# Nanobody design against a Bacteroides tetratricopeptide repeat protein

The site on this Bacteroides tetratricopeptide repeat protein posed a problem of mixed chemistry. Its helices and adjoining loops set aromatic and aliphatic side chains beside amides and acids, so a nanobody had to cover greasy patches without stranding polar groups away from water. All structures and outcomes here were computed, and none was checked by experiment.

Target sequence, possibly a single domain of the protein: MRVRHTKLLSLLFSLTTILLHAGEIPTDTLLAHFYNRAANLMEEGHYDEAQRSFDSAFATRNVKHSFMYPILLNEQATLLVYVGKTEEAFAMKKKCAPLPAADK

Starting nanobody: QVQLVESGGGSVQPGGSLRLSCVVSGYTFTREASGWFRQVPGKGLEWVSGIYWSDGSTYYADSVKGRFTISQDNAKNTVYLQMNSLKPEDTAMYYCAAFGSTVSSPISKLYWGKGTQVTVSS

The two are predicted to dock like this:
């Protein structure tokens, strides 16, 4: 048995253990991964790759119920402006609702 | 770069209280939102609480609402989680998260701390 390899996987892995157990990954963690990747790609000027990472975020189950959803909409709109799709960006900004009032 | 450092974890009996702190350090970090997540070993991360910097709005998972309070101290770049009426089910590694930007990374991103352990047992 490779106990050291197993422990190394555990130690390396708040992120990778999360990815390996996709059915147990909280939606917010997965959205954060796709969002941070998109943001890095935008900073590097790789707009097509950034858009694909946003597409992955929006395809995630229950995305609209996430704390991250308004952030995703706003930053997707920013990418659309960067690539000259200003009307689409404006329409997406109009979809931004305030965060859900979870503090009742 | 941007570093989040949690503190205040420990062991308490059921019904006890703990206050977690999360200090954000780094060059010029402009915070937009902060939050807390938790993880029991072998389980996925669970979102616990969040706060938006712009309007101070607070948000809580149903499992902690009424027992936990998130707050912030802008002068100290610190976010707190006051945990009252602790239950054994609250035993987990607690991670601070912050959403924000720096001069060198101007598009806001989510950053994570290394976590602080909270153990609630008799």
């Amino acid at each position: 048995m490779r106990v050291r390899h197993t422990k190394l996987l555990s130690l390396l892995f708040s992120l990778t253990t999360i990815l390996l157990h996709a059915g147990e990954i909280p939606t917010d963690t997965l959205l954060a991964h796709f969002y941070n990747r998109a943001a890095n790609l935008m900073e590097e000027g790789h707009y097509d790759e950034a858009q694909r990472s946003f597409d992955s975020a929006f395809a995630t189950r229950n995305v609209k119920h996430s704390f991250m959803y308004p952030i995703l909409l706003n930053e997707q709109a920013t990418l659309l402006v960067y690539v000259g799709k200003t009307e689409e960006a404006f329409a997406m900004k109009k979809k931004c609702a305030p965060l859900p009032a979870a503090d009742k | 770069q941007v570093q989040l450092v949690e503190s205040g974890g420990g062991s308490v009996q059921p019904g006890g209280s703990l206050r977690l702190s999360c200090v954000v350090s780094g060059y010029t970090f402009t915070r937009e939102a902060s939050g807390w997540f938790r993880q029991v070993p072998g389980k996925g991360l669970e979102w616990v609480s969040g706060i938006y910097w712009s309007d101070g709005s607070t948000y809580y998972a149903d499992s902690v609402k009424g027992r936990f309070t998130i707050s912030q101290d802008n002068a100290k770049n610190t976010v707190y989680l006051q945990m009252n009426s602790l239950k054994p089910e609250d035993t987990a590694m607690y991670y601070c998260a912050a959403f924000g930007s720096t001069v060198s990374s101007p598009i806001s991103k989510l950053y994570w701390g290394k976590g602080t352990q909270v153990t609630v047992s008799s």

Residues were numbered sequentially along each chain, without an antibody numbering scheme. Every replacement was in the binder, and each mutant was made from and compared with the reference, meaning the best design up to that point.

1. p.Ile107Gly seemed to diminish predicted affinity. In the starting design, this CDR3 isoleucine lay against target Ala39, Met42 and Glu43, and its backbone hydrogen-bonded to that glutamate. With glycine, the complex could not be modelled with confidence. Removing the side chain probably uncovered a patch of helix and loosened the loop. The starting design remained the reference.

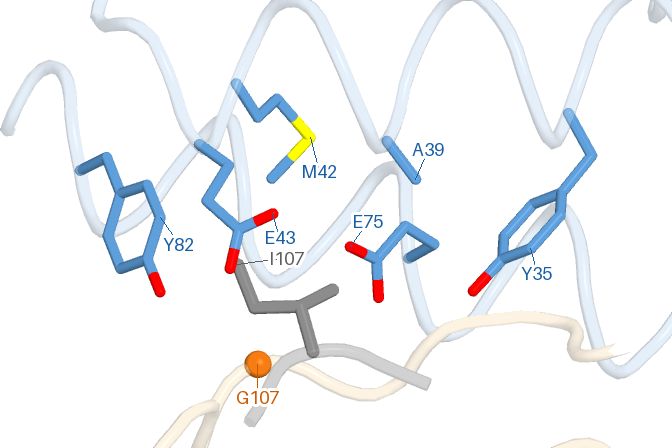
The site of p.Ile107Gly, with the old side chain in gray, the new residue in orange and target residues, including Ala39, Met42 and Glu43, in blue. The close-ups each come from a single predicted structure, whose polar contacts are dashed; some don't hold up in repeat predictions, and the text doesn't count them.

2. For predicted binding, p.Tyr52Leu was inconsequential. The CDR2 tyrosine had only grazed target Leu99, and leucine found no lasting partner as the pose shifted. In the starting arrangement, the position apparently had little to lose. The replacement was not kept.

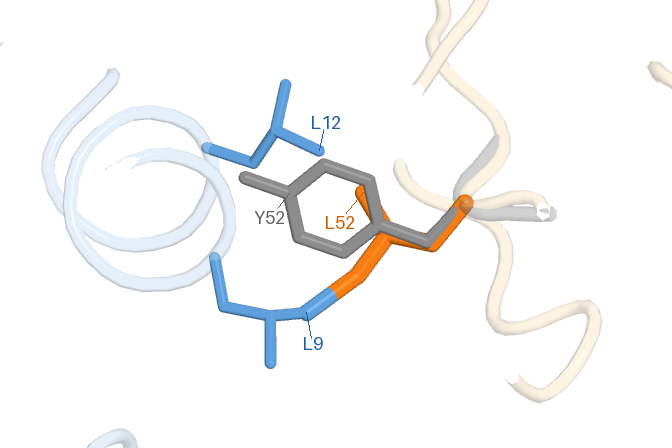
The site of p.Tyr52Leu with target Leu9 and Leu12, the old binder overlaid on the new pose.

3. With p.Ser54Tyr and p.Leu110Val, predicted engagement with the target intensified greatly. In CDR2, Ser54 had lacked a stable contact, whereas tyrosine rested on target Pro100, a common pairing of aromatic ring and proline. In CDR3, valine preserved the backbone hydrogen bond to target Asn36 and added packing against target Ala32 and Tyr35. The binder moved, bringing its Trp47 onto target Asp28 and its Tyr52 onto target Ile71 and into a hydrogen bond with the backbone of target Phe67. Binder Pro106 lost its packing on target Glu43. The gain could not be divided between the replacements, and both entered the new reference.

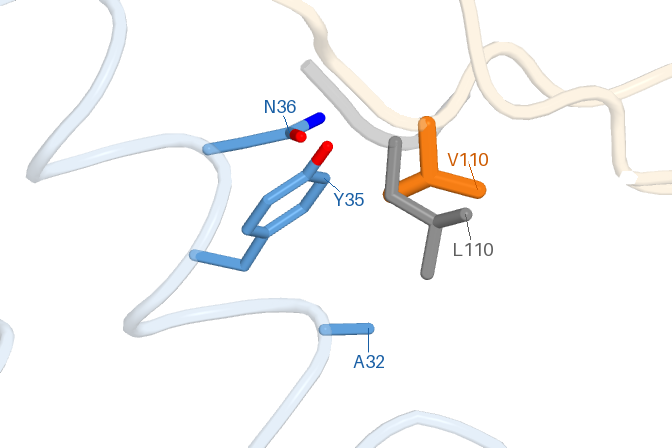
The site of p.Leu110Val with target Ala32, Tyr35 and Asn36.

4. When p.Glu32Val, p.Phe99Asp and p.Lys109Ala were introduced together, predicted binding declined sharply, and no reliable pose emerged. Glu32 in CDR1 had made no consistent contact, but the two CDR3 residues were well connected. Phe99 had nestled against target Tyr35, Met68 and Ile71, while Lys109 had touched target Ala39, hydrogen-bonded to target Asn40 and formed a salt bridge with target Glu43. Putting a charge in a hydrophobic patch and removing an ion pair were both plausible causes. All three were discarded.

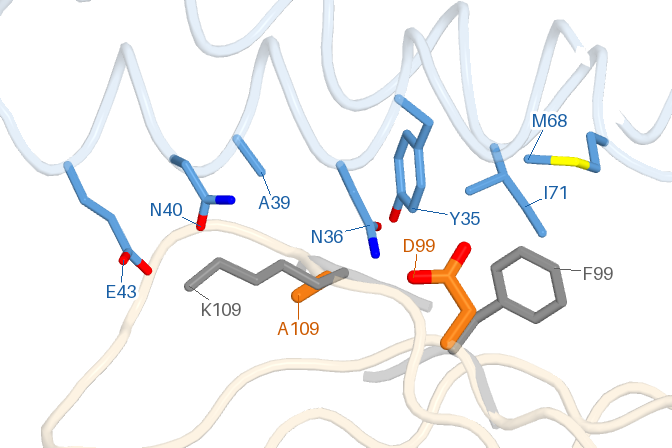
The sites of p.Phe99Asp and p.Lys109Ala with target Tyr35, Asn40, Glu43, Met68 and Ile71, the mutant overlaid on the earlier pose.

5. We judged p.Ile51Tyr a loser for predicted binding. The CDR2 isoleucine had just brushed target Phe67, and tyrosine held no contact in what became a different pose. So faint a lost contact hardly explained the result, and the reference stood.

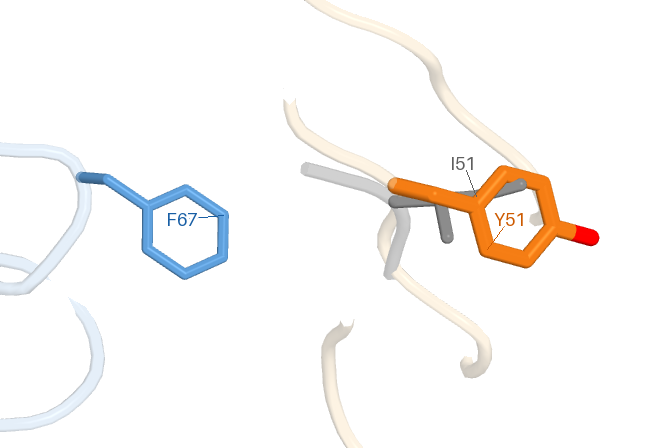
The site of p.Ile51Tyr with target Phe67.

6. The pair p.Ala33Val and p.Asp55Tyr seemed to weaken modelled affinity. Valine in CDR1 sat against target Phe67 as alanine had, while tyrosine in CDR2 gave up the aspartate's marginal contact with target Pro100. In the shifted pose, binder Val110 reached target Met68 and binder Trp112 reached target Ala32. However, binder Trp47 left target Asp28, and binder Tyr52 lost both its hydrogen bond and its contact with target Ile71. Added bulk at either position may have displaced the binder. Neither replacement was retained.

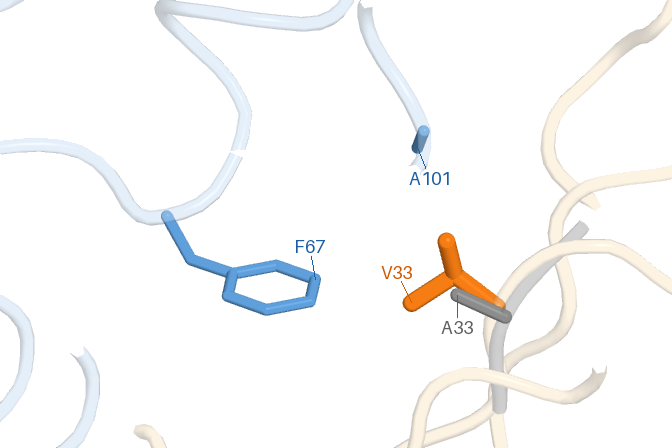
The site of p.Ala33Val with target Phe67 and Ala101, the old binder overlaid on the new pose.

7. For binding as modelled, p.Gly50Trp made little difference. Where the CDR2 glycine had scarcely met target Phe67, the indole covered both that residue and target Pro100. The pose adjusted, adding contacts from binder Phe37, Pro106 and Lys109, but binder Ala33 and Trp47 came off target Phe67, and Trp47 also left target Asp28. The large ring appeared to trade one set of contacts for another, and the reference kept glycine.

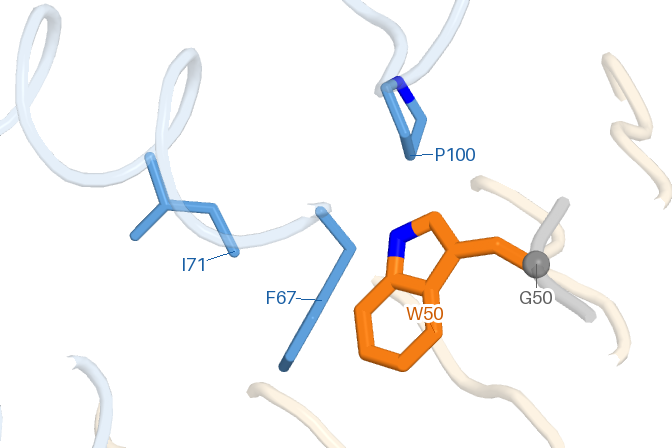
The site of p.Gly50Trp with target Phe67, Ile71 and Pro100.

8. The p.Tyr111Ser mutant's predicted engagement with the target faded badly. Neither residue at this CDR3 position had a persistent target contact. Elsewhere, binder Tyr54 left target Pro100, and binder Ile107 lost its backbone hydrogen bond to target Glu43 and its packing on target Glu75. New contacts from binder Glu32, Ala33 and Ser105 did not compensate. The tyrosine may have braced CDR3 from within the nanobody, though the contacts did not establish this. It stayed in the reference.

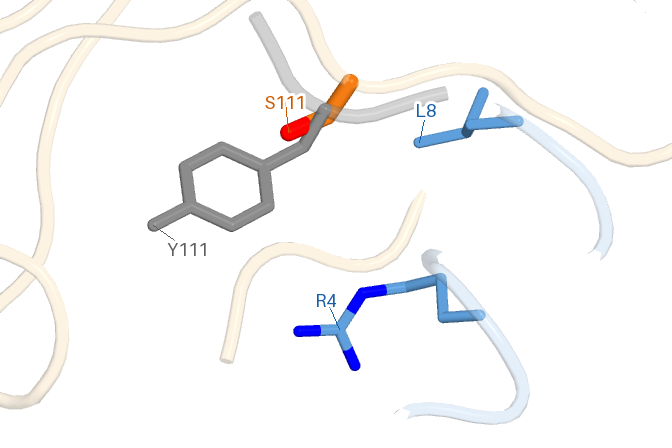
The site of p.Tyr111Ser with target Arg4 and Leu8.

9. When p.Glu32Leu and p.Ser108Glu went into the reference, predicted binding fell steeply, leaving no dependable pose. Binder Glu32 had no regular partner, whereas Ser108 in CDR3 had made backbone hydrogen bonds to target Tyr35 and Glu75. A new carboxylate near target Glu75 could have been repelled, but the leucine's share of the loss was unknown. The pair was dropped.

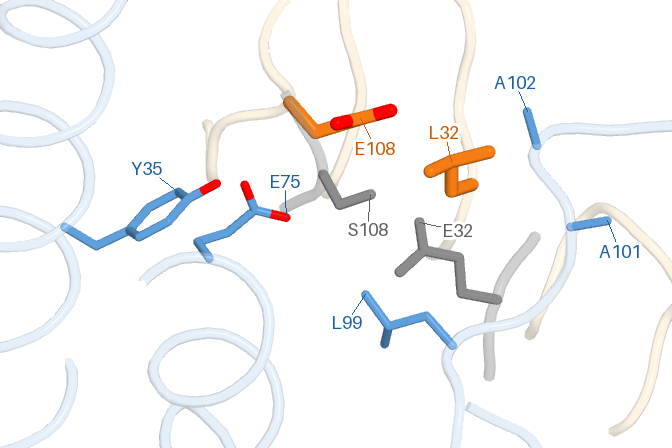
The sites of p.Ser108Glu and p.Glu32Leu with target Tyr35, Glu75, Leu99, Ala101 and Ala102.

10. We counted p.Glu32Thr, p.Ser105Thr and p.Ile107Val together as a heavy loser for predicted binding. Binder Thr32 only skimmed target Asn74 and Ala102, and Thr105 in CDR3 lost the serine's slight touch on target Glu43. Binder Ile107 had spanned target Ala39, Met42, Glu43, Glu75 and Tyr82, whereas valine lay on target Thr78, Val81 and Tyr82 in a shifted pose, without the backbone hydrogen bond. Binder Lys109 also stopped packing on target Asn40. As with glycine, a smaller residue 107 may have held its patch less well, although it was not tested alone here. The reference was unchanged.

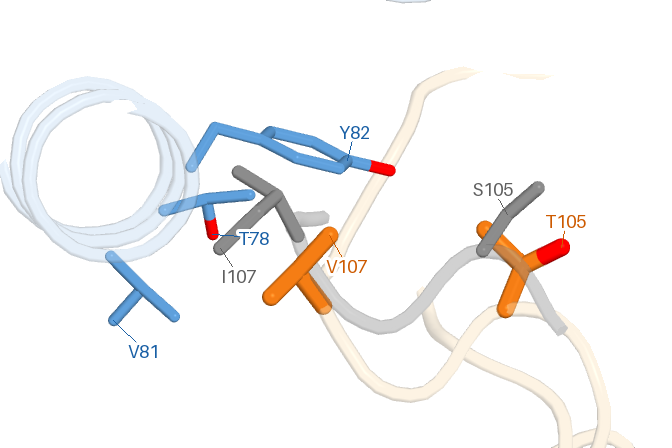
The sites of p.Ile107Val and p.Ser105Thr with target Thr78, Val81 and Tyr82, the old binder overlaid on the new pose.

11. The combination of p.Tyr52Phe, p.Tyr59Phe and p.Pro106Leu seemed to cut predicted affinity severely, and the pose became uncertain. In CDR2, Tyr52 had contacted target Phe67, Ile71 and Leu99 and hydrogen-bonded to the Phe67 backbone, while Tyr59 had lain against target Phe67 and Asp103. Pro106 in CDR3 had only a glancing contact with target Glu43. The mutant removed two hydroxyls and a ring that restrained the loop, any of which could have mattered. None was carried forward.

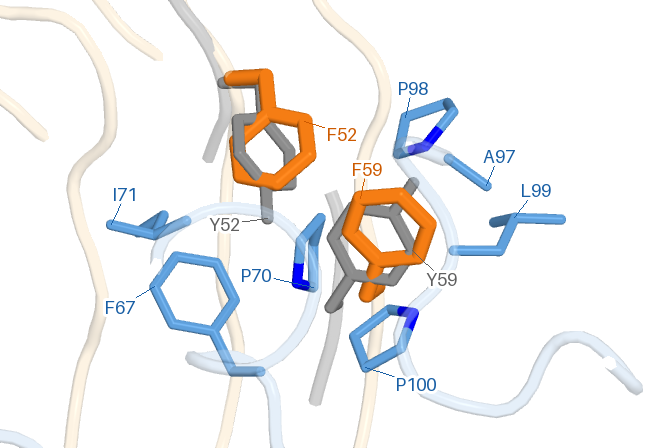
The sites of p.Tyr52Phe and p.Tyr59Phe with target Phe67, Pro70, Ile71, Leu99 and Pro100.

12. For predicted binding, p.Tyr54Asp was very harmful. The tyrosine's contact with target Pro100 disappeared, and aspartate made none of its own. As the pose moved, binder Trp47, Tyr52 and Phe99 came away from target Asp28, Ile71 and Met68 respectively, although binder Val110 gained target Met68. Since neither serine nor aspartate had held the proline, the broad aromatic face probably helped to seat the binder. Tyr54 was retained.

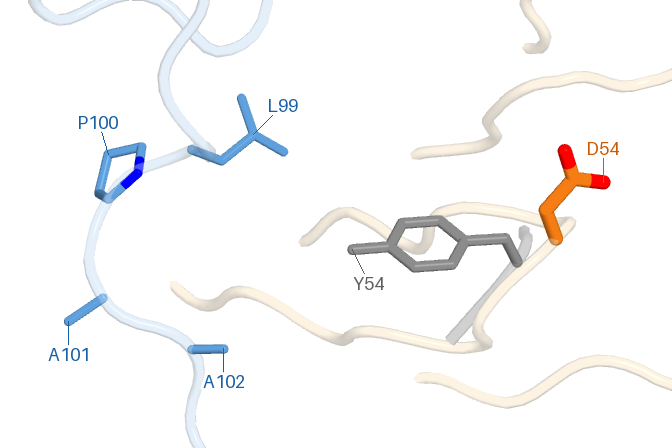
The site of p.Tyr54Asp with target Leu99, Pro100, Ala101 and Ala102.

13. The p.Val110Ile mutant's modelled engagement with the target strengthened. Isoleucine kept valine's contacts with target Ala32 and Tyr35 and its backbone hydrogen bond to target Asn36, and now packed against that asparagine too. Binder Phe99 exchanged target Tyr35 for Phe67, and binder Ser105 gained a hydrogen bond to target Glu43 as binder Ile107 lost its own, along with its contact with target Glu75. Isoleucine shares valine's branching near the backbone but has leucine's size, which may have suited this helix face best. This mutant became the reference.

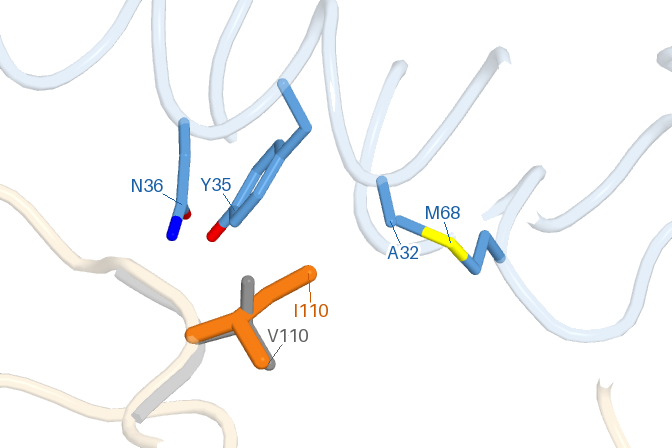
The site of p.Val110Ile with target Ala32, Tyr35, Asn36 and Met68.

14. When p.Ile51Tyr, p.Ser57Ile and p.Ser104Lys were added, predicted binding improved. In CDR2, Tyr51 only brushed target Phe67, as isoleucine had, and Ile57 picked up a faint contact with target Lys104. The binder's own residue 104, in CDR3, had no stable partner as serine or lysine. The clearer changes were in the framework, where Trp47 gained a backbone hydrogen bond to target Asp28 and Trp112 settled on target Leu8; binder Phe99 meanwhile left target Phe67. The benefit was probably indirect and could not be assigned, especially as p.Ile51Tyr alone had fared worse in an earlier reference. All three were carried forward.

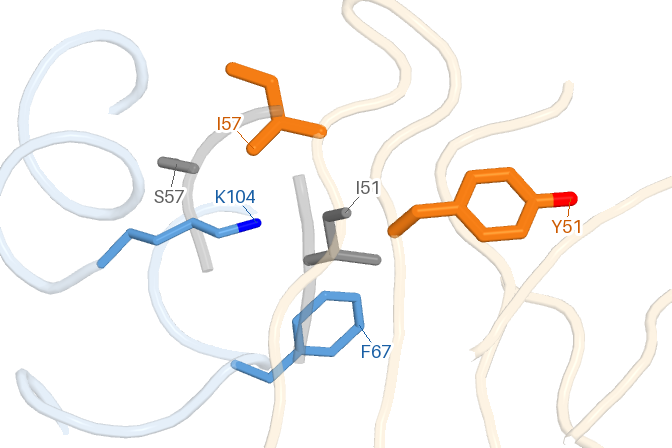
The sites of p.Ile51Tyr and p.Ser57Ile with target Phe67 and Lys104.

15. We rated p.Tyr59Phe a loser, by a wide margin, for predicted binding. Tyrosine had bridged target Phe67 and Pro100, but phenylalanine reached only Phe67. The pose shifted, undoing both recent framework contacts and the packing of binder Ile110 on target Asn36, while binder Lys109 gained packing on target Ala39 and Asn40. The hydroxyl thus appeared important, although no hydrogen bond from it to the target had been seen. Its removal might also have contributed to the loss in mutant 11. The reference kept tyrosine.

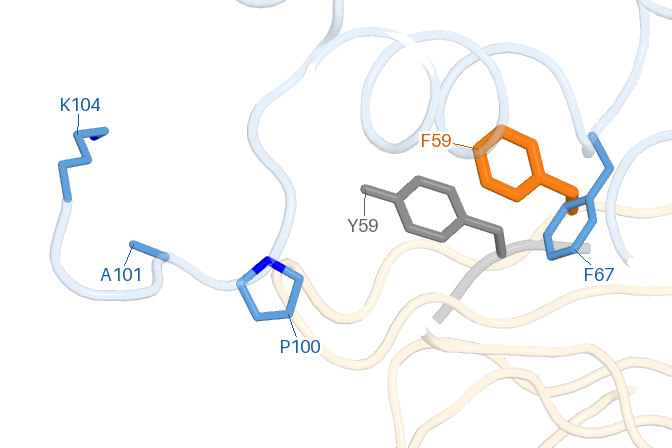
The site of p.Tyr59Phe with target Phe67, Pro100, Ala101 and Lys104.

16. Together, p.Tyr51Phe and p.Ser108Tyr seemed to reduce computed affinity greatly. Binder residue 51 stayed at the fringe of target Phe67, and binder Tyr108 kept the backbone hydrogen bond to target Tyr35 while adding one to target Glu75. The pose shifted, with binder Lys109 gaining target Ala39 and binder Trp112 losing target Leu8. These modest changes did not account for so large a decline. Both replacements were set aside.

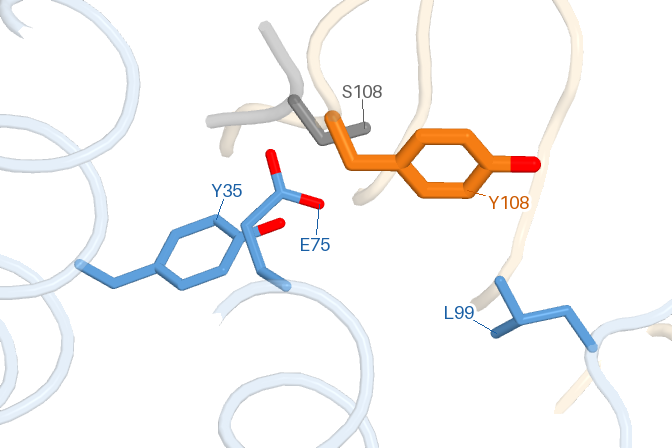
The site of p.Ser108Tyr with target Tyr35, Glu75 and Leu99.

17. For expected binding, p.Glu32Ile with p.Tyr52Ile was detrimental. Binder Glu32 had by now acquired a hydrogen bond to target Asn74, which isoleucine could not make. Binder Ile52 still touched target Phe67 but lacked the tyrosine's hydrogen bond and its reach to target Pro70 and Ile71. Binder Phe99 regained target Phe67 without making up the difference. Either loss could have been responsible, and the tolerance for leucine in mutant 2 dated from a pose in which Tyr52 did little. The reference stood.

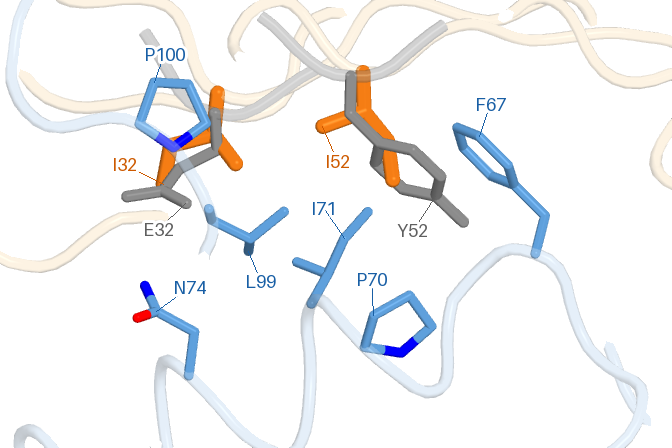
The sites of p.Tyr52Ile and p.Glu32Ile with target Phe67, Pro70, Ile71 and Asn74.

The best design overall was mutant 14, carrying p.Ile51Tyr, p.Ser54Tyr, p.Ser57Ile, p.Ser104Lys and p.Leu110Ile. Its interface was modelled with confidence, and its predicted binding was far better than that of the starting design.

Final nanobody: QVQLVESGGGSVQPGGSLRLSCVVSGYTFTREASGWFRQVPGKGLEWVSGYYWYDGITYYADSVKGRFTISQDNAKNTVYLQMNSLKPEDTAMYYCAAFGSTVKSPISKIYWGKGTQVTVSS

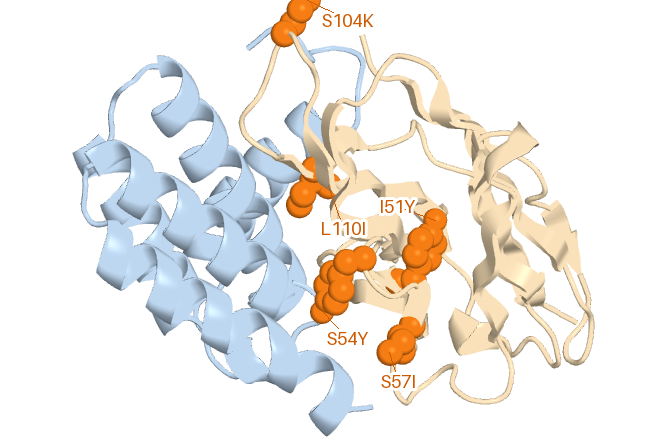
The final complex, with the target in pale blue, the binder in pale orange and side chains that differ from the start as orange spheres.

Along the target helix from Ala32 to Glu43, the predictions favored a CDR3 with isoleucine at 107 and 110, backbone hydrogen bonds from 108 and 110, and Lys109 paired with target Asn40 and Glu43. Around target Phe67, Ile71 and Pro100, they favored aromatic residues: binder Tyr52 and Tyr59 with their hydroxyls intact, Phe99 on the hydrophobic patch, and Tyr54, although its proline contact was not among the final design's steady ones. Binder Glu32 supplied a polar partner for target Asn74, Ala33 lay on target Phe67, and framework Leu45, Trp47 and Trp112 held the target near Leu8, Leu11, Asp28 and Thr29.

Single replacements argued against glycine at binder position 107, aspartate at 54, phenylalanine at 59 and serine at 111, even though the last position had no steady target contact. The evidence against changing binder positions 32, 99, 108 and 109 was weaker, since it came only from combinations. Overall, the predictions favored a closer fit that preserved the surrounding contacts, and extra bulk offered no advantage where it displaced them.